Engineer: The target is a bacterial DUF4326 domain-containing protein: MCKVLNARQVGKHASATRVYIGRPSKWGNPFVIGRDGSRAEVVAKYRAWIVTQPALMNALEELRGRDLVCWCAPLACHGDVLIDLANRR

The starting design is a 75-residue minibinder: SMSVSEYVSEQLGALERVARKNPKARRAYRRARRRTERIRRAASKTSSAEKKDEYMGRSDTIGERFYDKYGDLDS

Co-folded model of the target and the binder:
Amino acid sequence: MCKVLNARQVGKHASATRVYIGRPSKWGNPFVIGRDGSRAEVVAKYRAWIVTQPALMNALEELRGRDLVCWCAPLACHGDVLIDLANRR
Amino acid sequence: SMSVSEYVSEQLGALERVARKNPKARRAYRRARRRTERIRRAASKTSSAEKKDEYMGRSDTIGERFYDKYGDLDS
């Protein structure tokens, strides 16, 4: 259903079915692979961090039902966290 | 399944398409290409999967910053 897509293939344009989640959007991952750990560690940091951000948590409905666009797909990234959180009931 | 070389080549193709549409982005594209080629060379010197993954993350950052300045926003 909802997927993380790569902007190099679909562009970063917003639409009814797509939301850009890379930097500098509010969804952008503040943690950097290398500086802040491995890819897996950075994704885990993002998951732990975003749940402490009320503005982002309240905005998750904006993402529900939409594909999320960043630069990382198909590699693991913060988009995987956002898909999971936005599409819970 | 994708090598670092293949991964970065796809990114450079996408950046080139933006630079074709926006002449103001041509110099920035050439800089991004040079940085990305250094990443490809560095990646060829290691067998570490973790380091190769880090190099792919660095190329992602280059693309992200380029699109921030010159990419499509609402088209």
């Amino acid at each position: 259903m909802c997927k993380v897509l790569n902007a190099r293939q679909v562009g970063k344009h917003a639409s009814a079915t797509r939301v850009y989640i890379g930097r500098p959007s509010k969804w952008g991952n503040p943690f950097v692979i290398g500086r802040d750990g491995s890819r897996a560690e950075v994704v885990a940091k993002y998951r732990a961090w975003i749940v402490t951000q009320p503005a982002l948590m309240n905005a998750l409905e904006e993402l529900r039902g939409r594909d999320l666009v960043c630069w990382c797909a198909p590699l693991a990234c913060h988009g995987d966290v956002l898909i999971d959180l936005a599409n819970r009931r | 399944s994708m090598s670092v070389s293949e991964y970065v080549s796809e990114q450079l193709g996408a950046l080139e398409r933006v630079a074709r549409k926006n002449p103001k982005a041509r110099r920035a594209y050439r800089r991004a290409r040079r940085r990305t080629e250094r990443i490809r060379r560095a990646a060829s010197k290691t067998s570490s999967a973790e380091k190769k993954d880090e190099y792919m993350g660095r190329s992602d950052t280059i693309g992200e910053r380029f699109y921030d300045k010159y990419g499509d926003l609402d088209s």

How does it sit on the target?

Analyst: Every structure and outcome here is computed, with no experimental confirmation. The binder uses helices 1 and 3. On helix 1, Y7 hydrogen-bonds to the backbone of target W71 and rests on target L75, while E10 forms a salt bridge with target R8 and A14 lies against that arginine.

On helix 3, D60, E64 and Y67 gather around target W71. Binder E64 also makes a salt bridge with target R23, as does binder D53 with target R39. Binder E54 touches target I33 and G34, binder M56 meets target L75, and binder D68 meets target P24.

Engineer: The first trial is Y7K+E10I on the binder. Should I worry that it wrecks binding?

Analyst: Yes, binding is predicted to worsen. These helix 1 mutations remove the ring beside target L75 and the acid paired with target R8. The variant has no reliable pose, and neither mutation can be blamed alone. The starting design remains the running best.

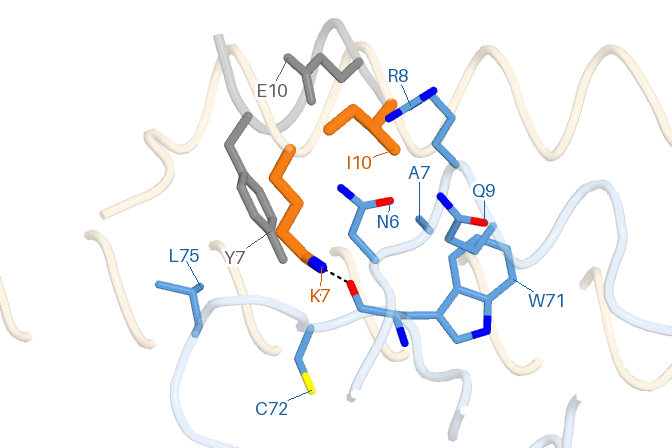
Y7K+E10I near target R8, W71 and L75, with old side chains gray, new ones orange and target residues blue. The close-ups each come from a single predicted structure, whose polar contacts are dashed; the text follows the consensus of the predictions, so the two can differ.

Engineer: Can you tell me whether Y7K+Q11M damages the interface?

Analyst: Yes, binding likely suffers. Binder Q11 only grazes target R8, and the variant cannot be placed well enough to say what methionine does there. Y7K is common to both trials, which makes it a suspect in this background, but each time it comes with another mutation.

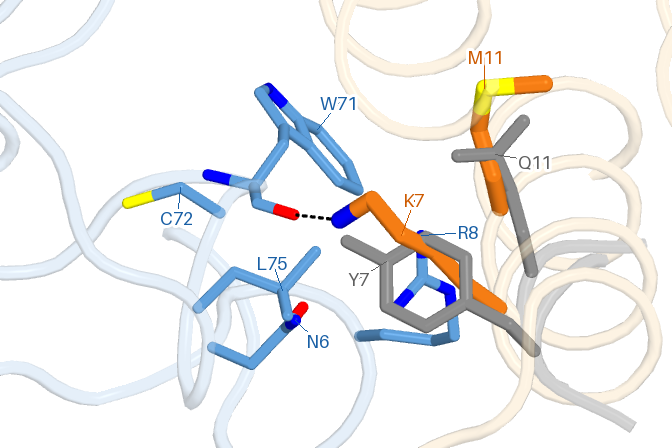
Y7K+Q11M near target N6, R8, W71 and L75.

Engineer: Would E10I+G57E be preferred over the running best?

Analyst: No, the running best is predicted to bind better. Binder G57, on helix 3, lies just within reach of target I33 and R39. Glutamate might crowd that spot, or losing binder E10's salt bridge might be the cost. Without a dependable pose, both remain guesses.

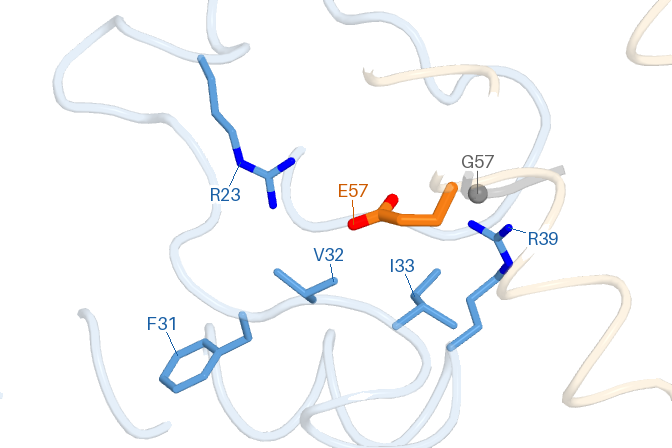
G57E near target R23, I33 and R39.

Engineer: Does E54N impair binding?

Analyst: No, predicted binding is about the same. On helix 3, the shorter, neutral asparagine still touches target I33 but loses target G34. That suggests the negative charge is dispensable here. With no gain, the mutation is not kept.

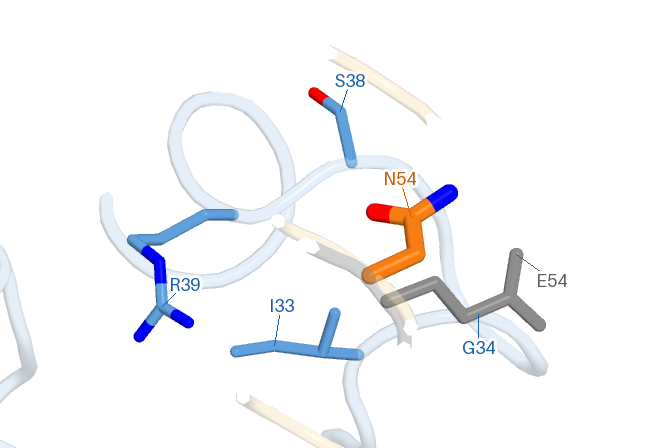
E54N beside target I33 and G34.

Engineer: I'm worried L73D might spoil binding. Should I be?

Analyst: No, it seems to leave modelled binding alone. Neither leucine nor aspartate at this binder loop position holds a steady contact with the target. Binder D68 gains a salt bridge with target K12, but no overall benefit follows, and the running best stands.

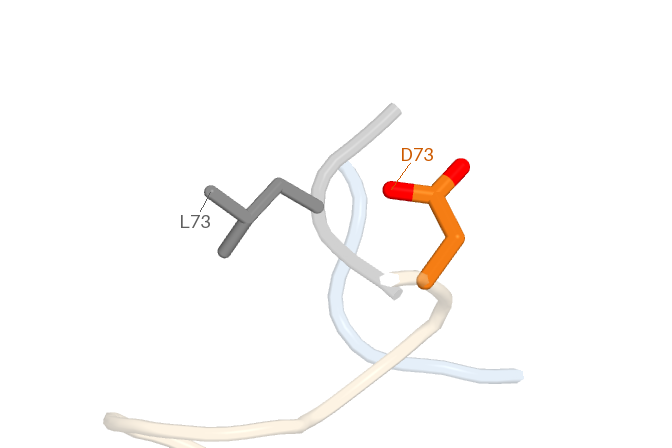
L73D, with the old binder laid onto the new pose and no target residue close enough to draw.

Engineer: Could you say whether D53Y damages the interface?

Analyst: Yes, binding is expected to suffer. Binder D53, on helix 3, lies against target R39, with a salt bridge and a backbone hydrogen bond. The tyrosine variant finds no convincing pose. A small acid plausibly suits that arginine better than a bulky, neutral ring does.

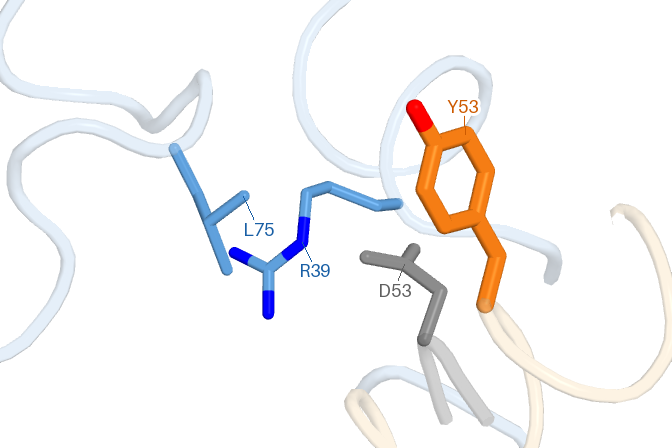
D53Y near target R39 and L75.

Engineer: Would G63A engage the target better than the running best?

Analyst: No, neither is predicted to bind better. Alanine adds a methyl group to helix 3, turning a glancing contact with target W71 into packing. There appears to be room for it but little reward, so glycine stays.

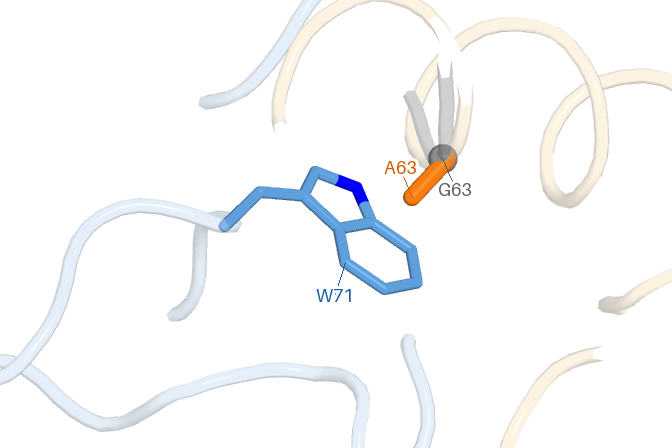
G63A beside target W71.

Engineer: Does D53Q+Y67L impair binding?

Analyst: Yes, computed binding is impaired, and the pose is uncertain. On helix 3, glutamine removes the charge facing target R39, and leucine replaces the aromatic ring against target W71. Either could matter, though the result agrees with D53Y in suggesting that position 53 favors an acid.

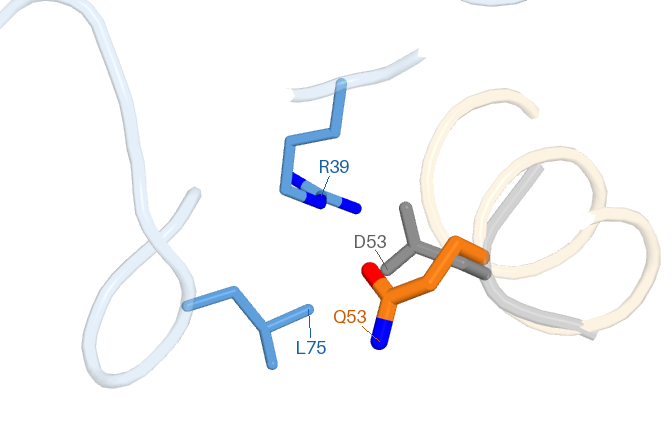
D53Q near target R39 and L75, with the variant laid onto the earlier design's pose.

Engineer: Should I be concerned that Y7L+L73P might wreck binding?

Analyst: No, it is predicted to enhance it, and this becomes the running best. Binder L7 keeps the contact with target L75 but loses tyrosine's hydrogen bond to the target W71 backbone. In the loop, binder P73 now rests on target R8 and W71. Proline restricts the backbone, so it may hold the loop against the target.

Elsewhere, binder Q11 gains a hydrogen bond and binder D60 a salt bridge with target R8, while binder D72 reaches target G11. Binder E10 loses its salt bridge, and binder D53 its backbone hydrogen bond. This trial alone cannot divide the credit between the mutations.

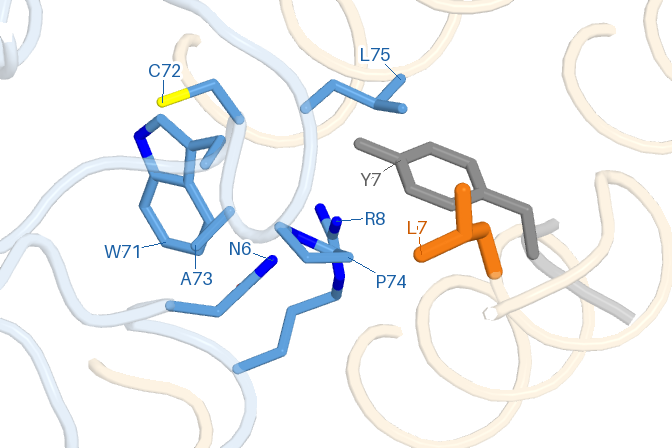
Y7L near target R8, W71 and L75.

Engineer: On that new background, can you tell me whether E54R damages the interface?

Analyst: Yes, binding likely suffers. Arginine keeps the contact with target G34 but loses target I33. The tolerated asparagine kept I33, so that contact may be the more useful one. A positive charge may also be unwelcome on this arginine-rich face of the target.

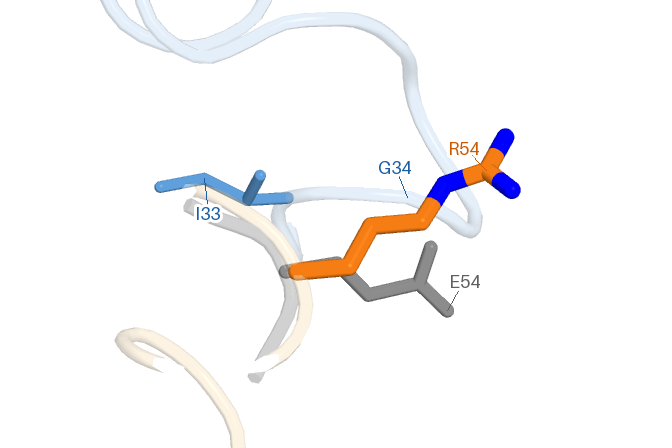
E54R beside target I33 and G34.

Engineer: Would D74N be preferred over the running best?

Analyst: Yes, it is predicted to bind better, and it is carried forward. In the binder's loop, D74 lies against target Q9, V10 and G11. Asparagine settles on Q9 and hydrogen-bonds to its backbone. Its amide can donate a hydrogen bond where a charged aspartate cannot, which may explain the gain.

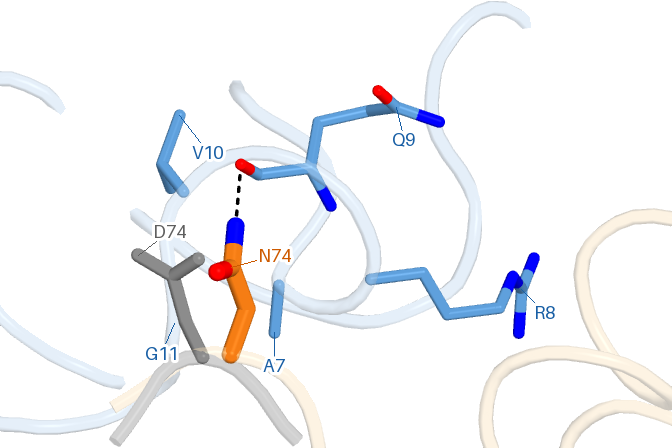
D74N near target Q9, V10 and G11.

Engineer: Does M2E impair binding?

Analyst: No, modelled binding is left intact. Binder M2, in the loop before helix 1, touches target P74, whereas glutamate makes no lasting contact. That nonpolar contact seems to contribute little, and the running best keeps its methionine.

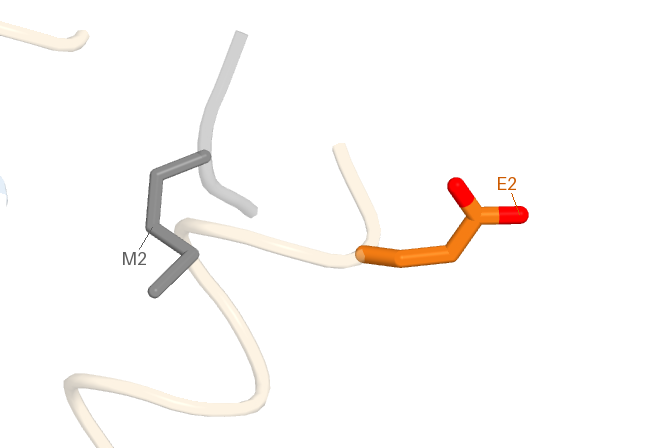
M2E, with the old binder laid onto the new pose and no target residue near enough to show.

Engineer: I'm worried E64T might ruin binding. Should I be?

Analyst: Yes, binding is predicted to be far worse. Binder E64 lies against target R23 and W71, pairing with the arginine's charge and hydrogen-bonding to its backbone. The variant has no trustworthy pose. Threonine is neutral and probably too short to replace those interactions, and its branched side chain is also less suited to a helix.

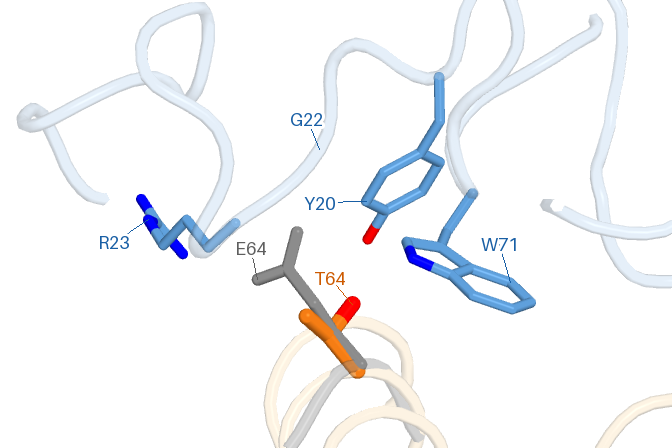
E64T near target R23 and W71, with the variant laid onto the earlier design's pose.

Engineer: Would you be able to say whether A14E damages the interface?

Analyst: Yes, predicted binding suffers greatly. Binder A14 sits against target R8, so an acid might look attractive, yet the variant cannot be placed reliably. The likely lesson is that this spot needs a small side chain, leaving room for the arginine to meet its other partners.

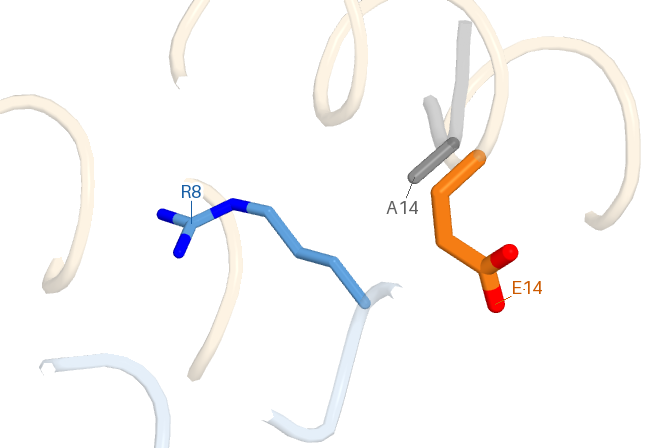
A14E beside target R8.

Engineer: Would L7K be favored over the running best?

Analyst: Yes, it is computed to bind better and becomes the running best. Lysine gives up leucine's contact with target L75 but restores the hydrogen bond to the target W71 backbone. Binder E10 regains its salt bridge with target R8, packs against it and hydrogen-bonds to target N6, while binder D72 loses touch with target H13.

The gains apparently outweigh placing lysine's positive charge near target R8. The earlier lysine variants fared worse, but they carried E10I or Q11M and lacked P73 and N74, so the value of K7 seems to depend on its surroundings.

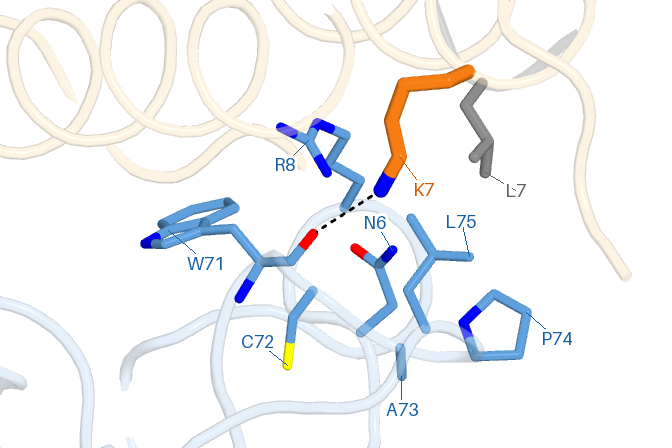
L7K near target N6, R8, W71 and L75.

Engineer: Does Q11R impair binding?

Analyst: Yes, the prediction is weaker binding. Binder Q11 hydrogen-bonds to target R8, while arginine presses a like charge against it. Binder K7 also loses its closeness to R8 and its bond to the target W71 backbone, and binder M2 leaves target P74. Another positive charge here probably unsettles the local arrangement.

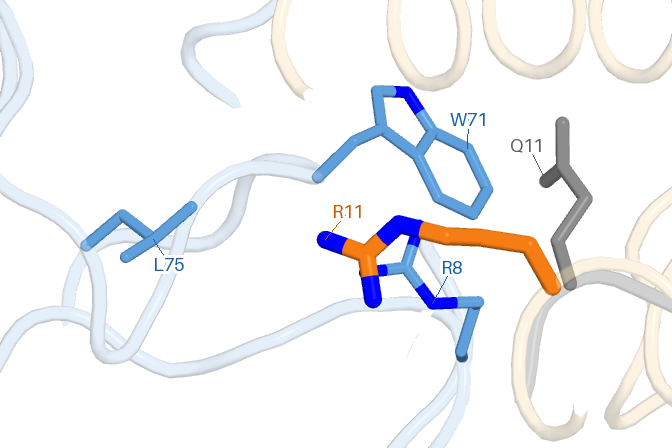
Q11R near target R8, W71 and L75.

Engineer: Should I worry about P73L?

Analyst: Yes, binding is predicted to worsen sharply. Binder P73 rests on target W71, and leucine holds no steady contact. Binder E10 loses its bonds to target N6 and R8, and binder D72 shifts from target G11 to H13. This reversion isolates the proline and suggests that, in this background, it supports contacts well beyond its own.

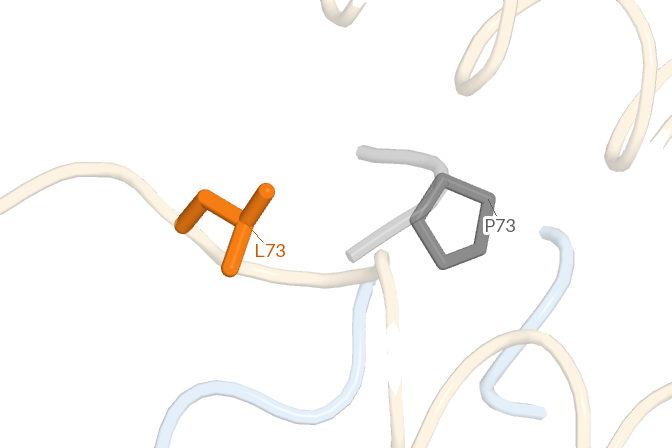
P73L, with the old binder laid onto the new pose and no target residue within drawing range.

Engineer: Which design comes out best overall?

Analyst: The one carrying Y7K+L73P+D74N relative to the start. It is predicted to bind far better than the starting design, with a confidently modelled interface.

Its sequence is: SMSVSEKVSEQLGALERVARKNPKARRAYRRARRRTERIRRAASKTSSAEKKDEYMGRSDTIGERFYDKYGDPNS

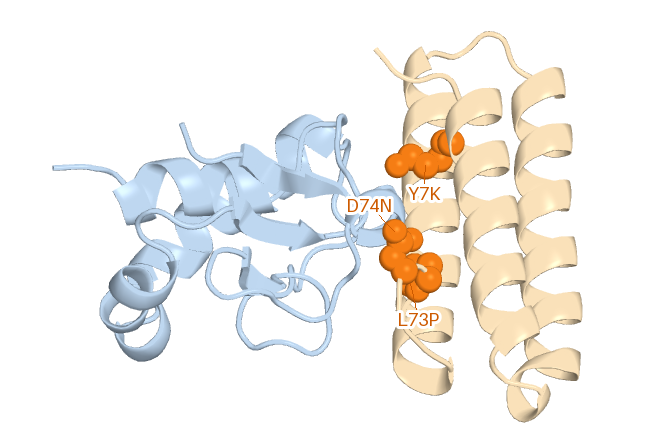
The whole final complex, with the target pale blue, the binder pale orange and the side chains that differ from the start as orange spheres.

Engineer: What does this target want from a binder?

Analyst: The predictions favor well-placed acids facing its arginines: binder E64 at target R23, binder D53 at target R39, and binder E10 and D60 at target R8. Around R8 they also favor a neutral hydrogen-bonding side chain at binder position 11 and a small one at 14.

Target W71 is the main packing surface, met by binder D60, E64, Y67 and P73. The binder's loop does best with proline at 73 and an amide at 74 that can bond to the target backbone. With those in place, and E10 and Q11 intact, lysine is favored over leucine at 7.

Binder positions 2 and 63 tolerate the mutations tried, and 54 accepts asparagine. The predictions argue against arginine at 11 or 54, glutamate at 14, a return to leucine at 73, and giving up the acids at 53 or 64.